# Mutations in a nanobody designed against DNA polymerase I

The target is DNA polymerase I from Eubacteriales, possibly a single domain of it.

Target sequence: MKTLSIDIETYSDVPLQKTGVYRYVESPDFEILLFAYSVDNQPVQVIDLACGEQIPKEILLALEDECVIKWAFNATFERICLSRFLGYPTGEYLKPESWRCSMIWSATMGLPLSLEGVTNQKAL

Starting nanobody, numbered sequentially rather than by an antibody scheme: DVQLVESGGGLVQPGGSLRLSCAASESISSLRIIAWYRQGPGEQRELVAVITYKGQSYYADSVKGRFTISRDNAKNMVYLLMSNLRPEDTAVYYCNRGENAPWGQGTQVTVSS

Co-folded model of the target and the binder:
């Protein structure tokens, strides 16, 4: 695995635009609802976390693997959200060095942007 | 870098149980996601189990219901409890952070009647 393209749909009762991602993910109501991914530009897989589906173990390991390049529309958003999902303590996050932003990736995956995340994803 | 040392391997009969240990040289709180892998004779290395920082566990289909991964952050330890062992579970077992991190020596598990 050389690349992993990621897109997520989330929920939080904290407004992302007013508070930024770090406070957004600290809400007790924060959750990731959908996890979409593509390994090495292969067909997109969608994991419905809200319905109890699980991210594959190989994909979970790839999130910390610095040799795997992670692509996302707003990579800081995905990285910080996924750090909280994995249970990292407040102030500790997935290392940013292997994360990259791609506006094209989000548009090609076809996942609906969250109502709160649309403008922030485009701005970063 | 954190060094991981595997132990607890041995010879066991089919249907037996064994607990593997993975010791970290530093506080395991710097290790977020830990995995167990195995490599059987003439085989490629296989991902067996994964545990997240908060203790969520994930398994290969071949070991579901028989193996349990766990962690004790206070002791800097990750474990693999293997139950109902089969001859096909014979392998060198490794703990690691991912395939691109440095590998330890592993611990040999042999399941033989």
């Amino acid at each position: 695995m050389k690349t992993l393209s990621i897109d997520i749909e989330t929920y939080s009762d904290v407004p992302l635009q007013k508070t930024g991602v770090y406070r957004y993910v600290e809400s007790p109501d924060f959750e990731i609802l959908l996890f979409a991914y593509s390994v090495d530009n292969q067909p997109v897989q969608v994991i419905d976390l809200a319905c109890g589906e699980q991210i594959p173990k190989e994909i979970l390991l790839a999130l910390e693997d610095e040799c795997v390049i992670k692509w996302a529309f707003n990579a800081t958003f995905e990285r910080i959200c996924l750090s909280r999902f994995l249970g990292y303590p407040t102030g500790e996050y997935l290392k940013p060095e292997s994360w990259r932003c791609s506006m094209i990736w989000s548009a090609t995956m076809g996942l609906p942007l969250s109502l709160e995340g649309v403008t922030n994803q485009k701005a970063l | 870098d954190v060094q991981l040392v595997e132990s607890g391997g041995g010879l066991v009969q089919p249907g037996g149980s064994l607990r593997l240990s993975c010791a970290a040289s530093e506080s395991i709180s710097s290790l977020r996601i830990i995995a167990w892998y195995r490599q059987g004779p003439g085989e490629q290395r296989e991902l067996v189990a994964v545990i997240t920082y908060k203790g969520q566990s994930y398994y290969a289909d071949s070991v579901k219901g028989r193996f349990t991964i766990s962690r004790d952050n206070a002791k800097n330890m990750v474990y693999l409890l293997m139950s109902n062992l089969r001859p096909e579970d014979t392998a060198v077992y490794y703990c690691n952070r991912g395939e691109n991190a440095p590998w330890g020596q592993g611990t040999q598990v042999t399941v033989s009647s």

All structures and binding effects described here are computed predictions, not measurements.

## Leu31Ser and Thr52Leu

Leu31Ser in CDR1 and Thr52Leu in CDR2 are together predicted to strengthen binding. Leu52 packs against target Leu86, which threonine only grazes, and Ser31 brushes target Glu64, whereas Leu31 has no stable contact. Binder Tyr53 loses target Tyr88, and binder Lys54 loses target Phe85 and Leu86. Hydrophobic packing between the leucines may outweigh these losses, although neither mutation is tested alone. This variant becomes the parent, on which further mutations are made.

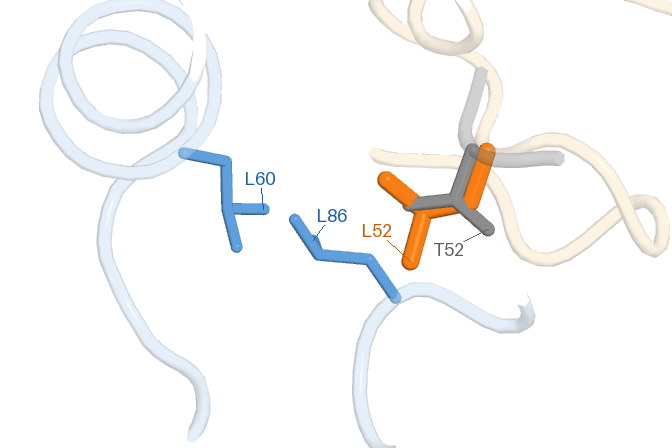
Thr52Leu, with the old side chain in gray, the new one in orange, and target Leu60 and Leu86 in blue. Only one of the repeated predictions is pictured each time, with dashes for its possible hydrogen bonds; the description keeps to bonds found in a majority of the models.

## Lys54Asn

Lys54Asn in CDR2 is predicted to be tolerated, with no clear gain or loss. Asparagine removes a positive charge close to target Arg84 and keeps the packing against target Gly87. The repulsion probably costs little, perhaps because solvent screens it. The parent keeps Lys54.

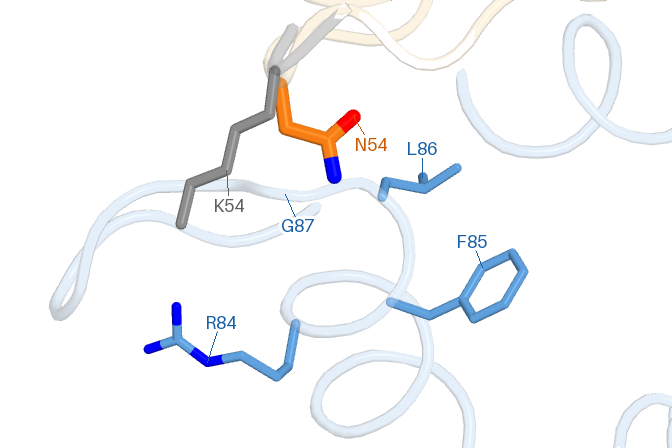
Lys54Asn beside target Arg84, Phe85, Leu86 and Gly87.

## Ser30Asn and Ser31Thr

With Ser30Asn and Ser31Thr in CDR1, the nanobody is less likely to bind, by the model. Neither residue at position 30 engages the target steadily. Position 31 exchanges a marginal contact with target Glu64 for a backbone hydrogen bond to target Tyr88. These contacts do not explain the loss, and both serines stay.

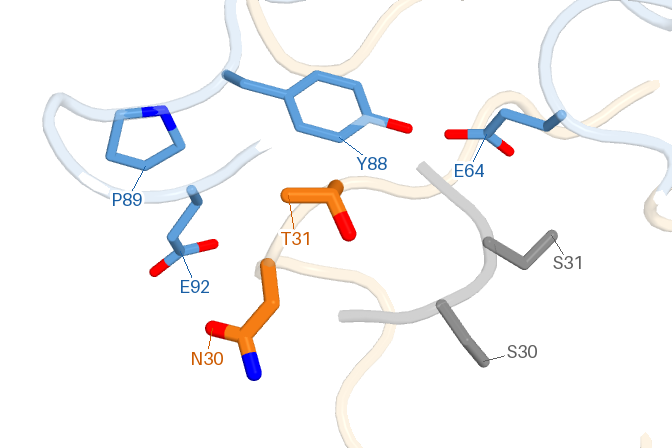
Ser30Asn and Ser31Thr near target Glu64, Tyr88, Pro89 and Glu92, with the parent laid onto the variant's pose.

## Tyr53Val and Tyr59Leu

The CDR2 pair Tyr53Val and Tyr59Leu gives a large predicted loss. Tyr53 rests against target Pro89, whereas Val53 meets target Gly87 and Tyr88 and forms a main-chain hydrogen bond with Leu86. Leu59 turns a faint contact with target Lys57 into a backbone hydrogen bond, and binder Tyr58 also reaches that lysine. Aromatic rings stack well on proline, so losing the Tyr53 ring may outweigh the additions, but the two effects cannot be separated. Neither mutation is kept.

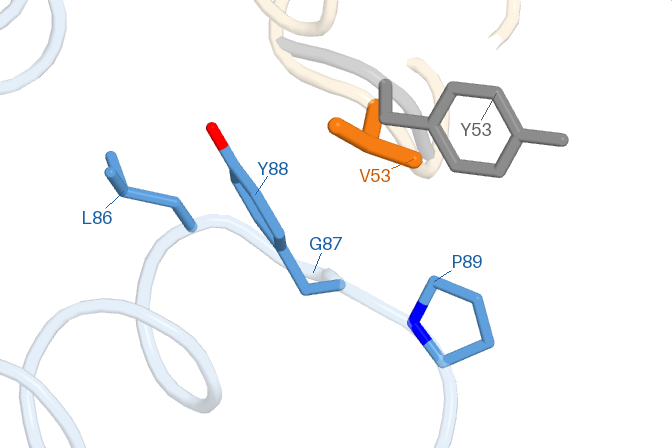
Tyr53Val with target Leu86, Gly87, Tyr88 and Pro89.

## Lys54Arg and Asn100Glu

Combining Lys54Arg in CDR2 with Asn100Glu in CDR3 is predicted to be severely damaging. The variant cannot be placed reliably on the target, so its contacts are unknown. In the parent, Asn100 hydrogen-bonds to target Asp65 and packs against it and Cys67. Glutamate could repel that aspartate, while Arg54 would preserve the positive charge near target Arg84. The parent is unchanged.

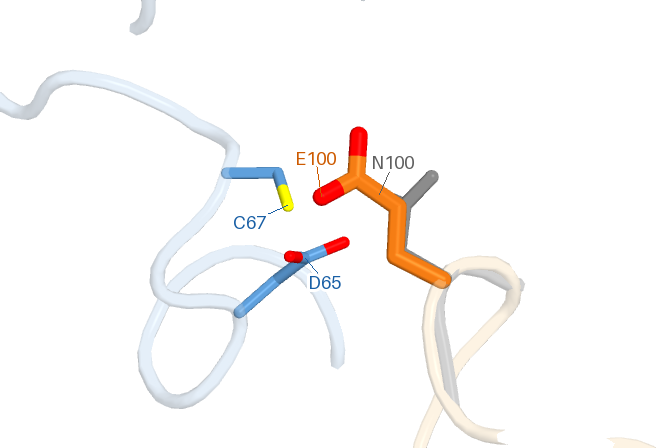
Asn100Glu near target Asp65 and Cys67, with the variant laid onto the parent's pose.

## Tyr58Phe and Arg97Glu

Tyr58Phe in CDR2 and Arg97Glu in CDR3 are predicted to weaken binding greatly, and no dependable complex emerges. In the parent, Tyr58 lies against target Gln54 and Leu60, while Arg97 only skims target Leu61. The lost hydroxyl could matter, or the charge reversal could disturb CDR3 and disfavor its approach to an acidic surface. Both mutations are dropped.

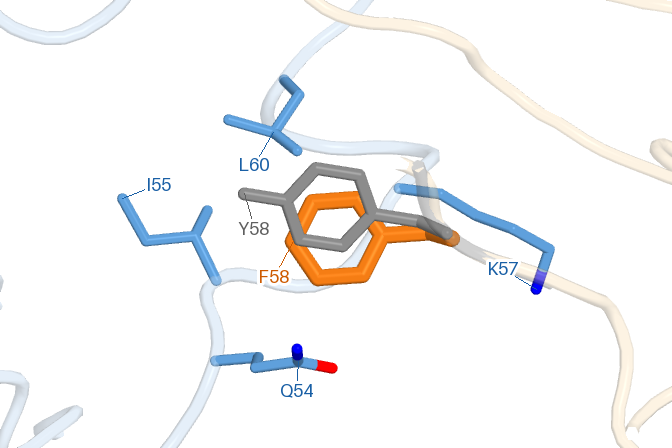
Tyr58Phe superposed on the parent's pose, with target Gln54, Ile55, Lys57 and Leu60.

## Arg32Lys

Arg32Lys in CDR1 is predicted to be advantageous. Both residues make the same target contacts: a backbone hydrogen bond to Glu64, packing against Tyr88 and a salt bridge with Glu92. Lysine's smaller charged group may fit this loop more easily, but the contacts themselves do not account for the gain. The variant becomes the parent.

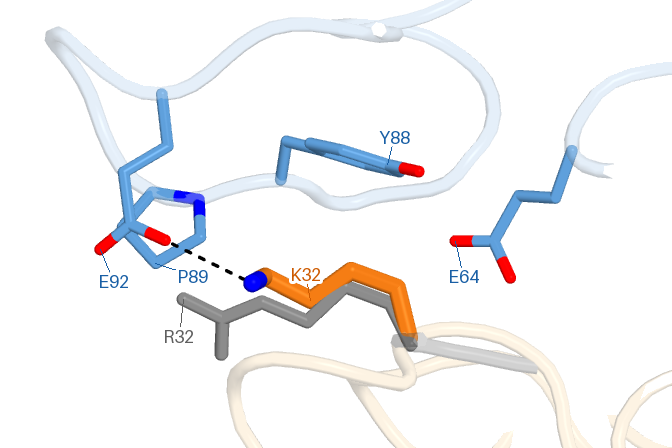
Arg32Lys among target Glu64, Tyr88, Pro89 and Glu92.

## Ile33Val and Tyr59Asp

Ile33Val in CDR1 with Tyr59Asp in CDR2 leaves predicted binding about the same. Although one carbon smaller, valine retains the packing against target Leu61, Glu64 and Leu86 and the backbone hydrogen bond to Glu64. Asp59 forms a backbone hydrogen bond to target Lys57, which binder Tyr58 now also contacts, and binder Tyr53 gains a main-chain bond with target Leu86. The extra contacts bring no net benefit, and the parent stands.

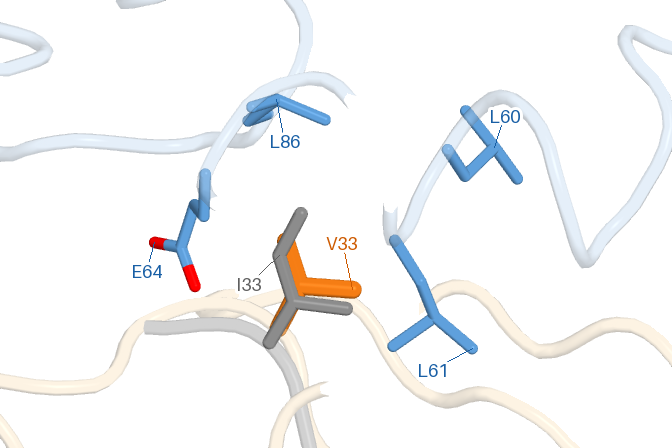
Ile33Val with target Leu60, Leu61, Glu64 and Leu86.

## Tyr58Leu

Tyr58Leu in CDR2 makes the nanobody far less likely to bind, by the model. Leucine still meets target Gln54 and Leu60 and adds Lys57, so no contact partner is lost. A branched aliphatic side chain may be a poor substitute for the flat ring and polar hydroxyl at the start of this target helix. Tyr58 is retained.

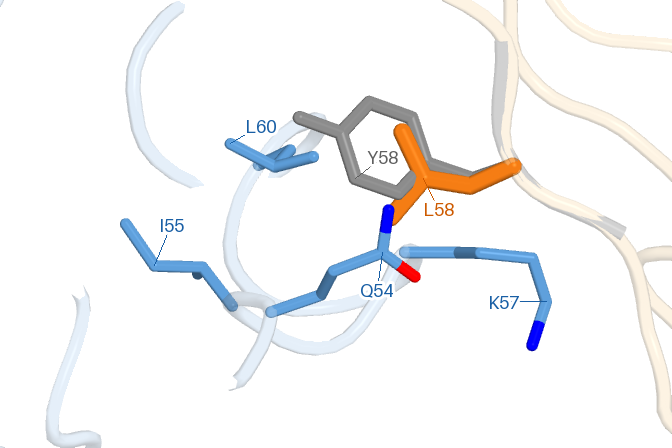
Tyr58Leu beside target Gln54, Ile55, Lys57 and Leu60.

## Ser29Asp and Tyr59Arg

Ser29Asp in CDR1 and Tyr59Arg in CDR2 produce a large predicted loss. Position 29 gives up a slight contact with target Glu92. Arg59, like tyrosine, hardly reaches target Lys57, although binder Tyr58 now packs there. Each mutation places a charge near a like charge on the target, so repulsion is plausible at either site. Neither is carried forward.

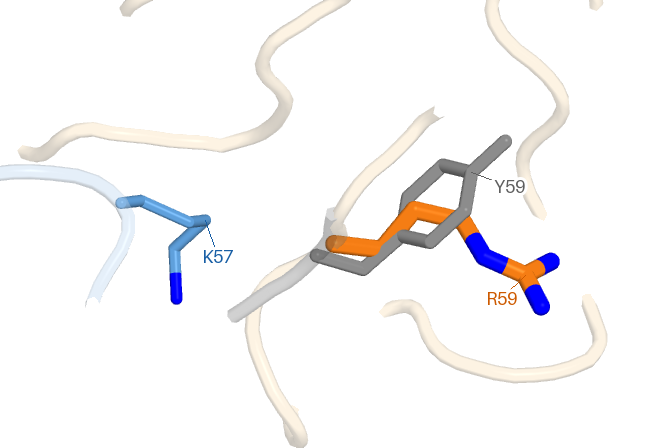
Tyr59Arg and target Lys57.

## Leu52Tyr

Leu52Tyr in CDR2 is predicted to be highly damaging. The parent's leucine sits against target Leu86, whereas the variant has no reliable binding orientation. The site probably lacks room for a long, rigid aromatic side chain with a polar tip. Leu52 stays.

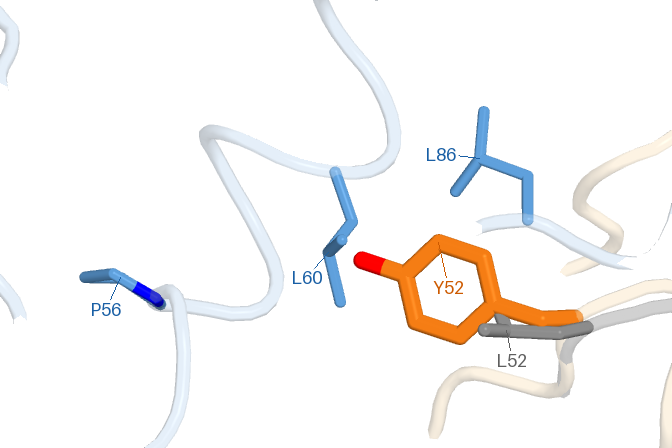
Leu52Tyr laid onto the parent's pose, with target Pro56, Leu60 and Leu86.

## Tyr58Phe and Tyr59Lys

The adjacent CDR2 mutations Tyr58Phe and Tyr59Lys are predicted to weaken binding. Phe58 keeps target Gln54 and Leu60 and adds Lys57, with which position 59 remains in only marginal contact. The missing hydroxyl or the new positive charge near target Lys57 could be responsible. The parent keeps both tyrosines.

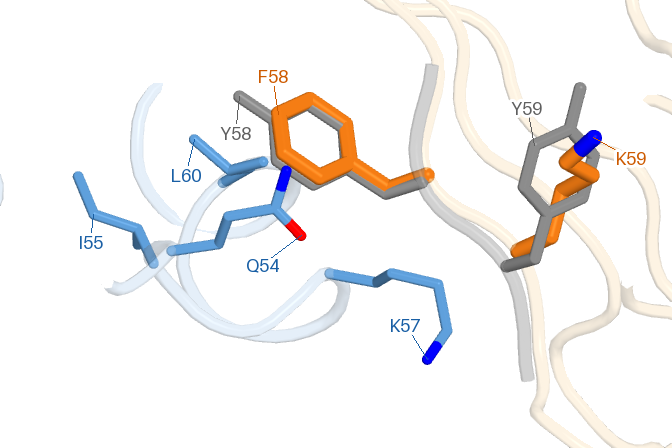
Tyr58Phe and Tyr59Lys with target Gln54, Ile55, Lys57 and Leu60.

## Tyr59Trp and Asn100Gly

With Tyr59Trp in CDR2 and Asn100Gly in CDR3, binding is much less likely, by the model. Trp59 still only grazes target Lys57, while binder Tyr58 gains packing there. Gly100 makes a backbone hydrogen bond to target Asp65 but loses asparagine's packing against Asp65 and Cys67. That loss and a more flexible loop could explain the result, though the bulky tryptophan may contribute. The variant is set aside.

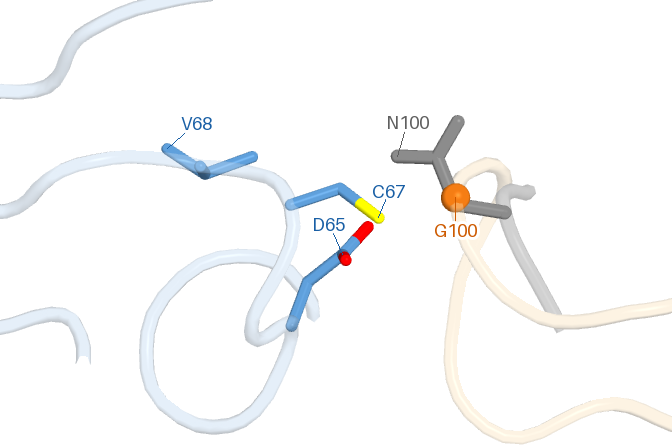
Asn100Gly near target Asp65, Cys67 and Val68.

## Ile33Tyr

Ile33Tyr in CDR1 is predicted to weaken binding sharply. Isoleucine fits among target Leu61, Glu64 and Leu86, where two helices meet, but with tyrosine the model finds no convincing complex. Since the smaller valine preserves those contacts, crowding by the ring is a likely cause. The parent is unchanged.

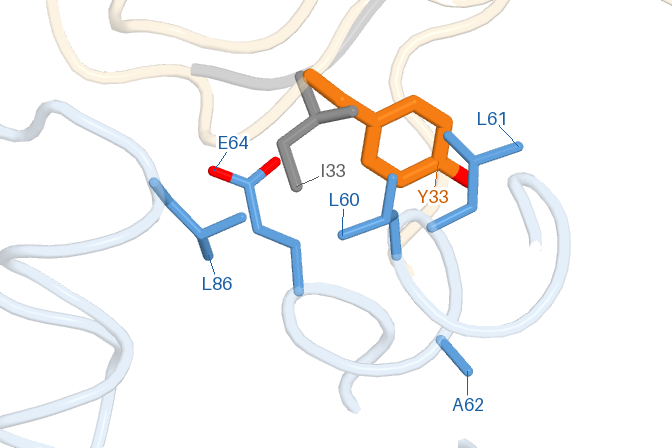
Ile33Tyr superposed on the parent's pose, with target Leu60, Leu61, Ala62, Glu64 and Leu86.

## Lys32Arg and Val50Gln

Lys32Arg in CDR1 and Val50Gln in CDR2 bring a large predicted loss, with no trustworthy placement on the target. Arg32 binds target Glu92 in the model of an earlier parent that differs from this variant only at position 50, which points to Val50Gln as the main cause. Val50 packs against target Lys57 and Leu61, where a longer, polar amide might be buried without hydrogen-bond partners. Neither mutation is kept.

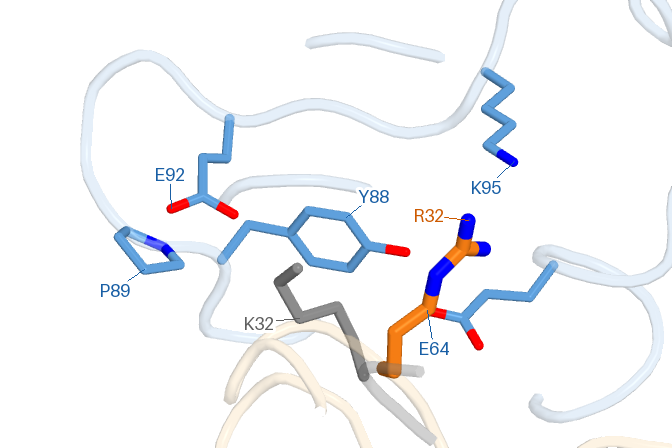
Lys32Arg laid onto the parent's pose, with target Glu64, Tyr88, Pro89, Glu92 and Lys95.

## Ile33Val and Gly98Asn

Ile33Val in CDR1 with Gly98Asn in CDR3 gives a predicted gain. Val33 keeps its contacts with target Glu64 and Leu86 but loses Leu61. Asn98 packs against target Asp65, whereas glycine only brushes Leu61. Binder Tyr53 adds a main-chain hydrogen bond with target Leu86, and binder Tyr58 reaches target Lys57. Both additions also occur in the neutral Ile33Val and Tyr59Asp variant, which suggests a role for Asn98, although it is not tested alone. Both mutations enter the parent.

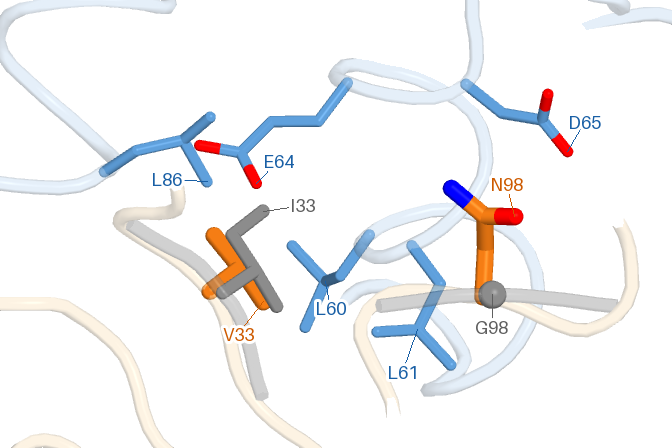
Ile33Val and Gly98Asn with target Leu60, Leu61, Glu64, Asp65 and Leu86.

## Lys32His

Lys32His in CDR1 is predicted to be damaging. Histidine preserves the backbone hydrogen bond to target Glu64 and the packing against target Tyr88, but the salt bridge with target Glu92 becomes a hydrogen bond. Histidine is mostly uncharged at neutral pH, so weaker electrostatic attraction is the probable reason. Lys32 is retained.

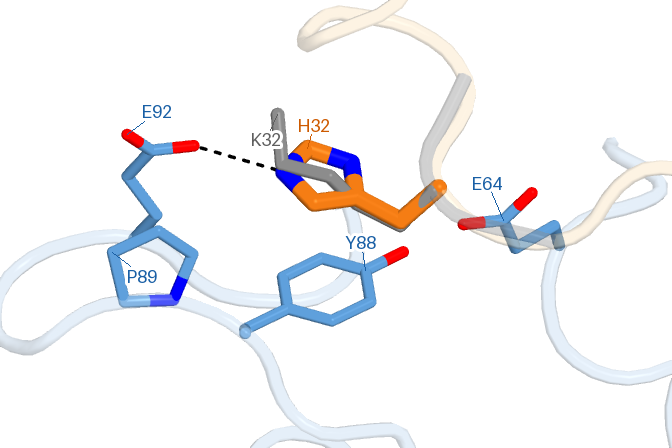
Lys32His among target Glu64, Tyr88, Pro89 and Glu92.

## Leu31Ser, Arg32Lys, Ile33Val, Thr52Leu and Gly98Asn combined

The best design carries these five mutations. By the model, it is far more likely to bind than the starting nanobody, and its interface is predicted with confidence.

Final sequence: DVQLVESGGGLVQPGGSLRLSCAASESISSSKVIAWYRQGPGEQRELVAVILYKGQSYYADSVKGRFTISRDNAKNMVYLLMSNLRPEDTAVYYCNRNENAPWGQGTQVTVSS

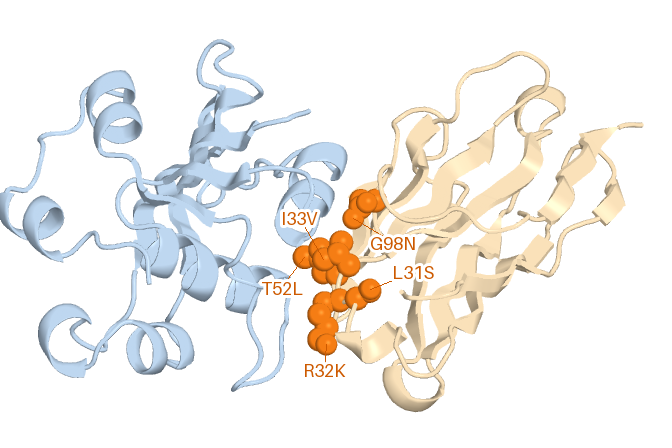
The whole final complex, with the target in pale blue, the binder in pale orange and the side chains that differ from the start as orange spheres.

## What the predictions favor against this target

The predictions favor small to medium aliphatic side chains against the target helices that carry Leu61 and Leu86. Binder Ala35, framework Leu47 and Val50 cover the first leucine, and Val33 and Leu52 cover the second. Isoleucine also suits position 33, whereas tyrosine at 33 or 52 and glutamine at 50 are strongly disfavored.

Around this patch, binder position 32 does best with a positive charge facing target Glu92, with lysine preferred to both arginine and histidine. Tyrosine is favored over leucine at 58, against target Gln54, Lys57 and Leu60. Paired mutations give less certain support to Tyr53 against target Pro89 and to neutral amides at 98 and 100 beside target Asp65. Binder position 54 accepts lysine or asparagine.

New charges near like charges on the target appear best avoided, namely acids at binder positions 29 and 100 and bases at 59, though each is seen only alongside another mutation. Added contacts alone are a poor guide, since new backbone hydrogen bonds and packing against target Lys57 accompany predicted gains and losses alike.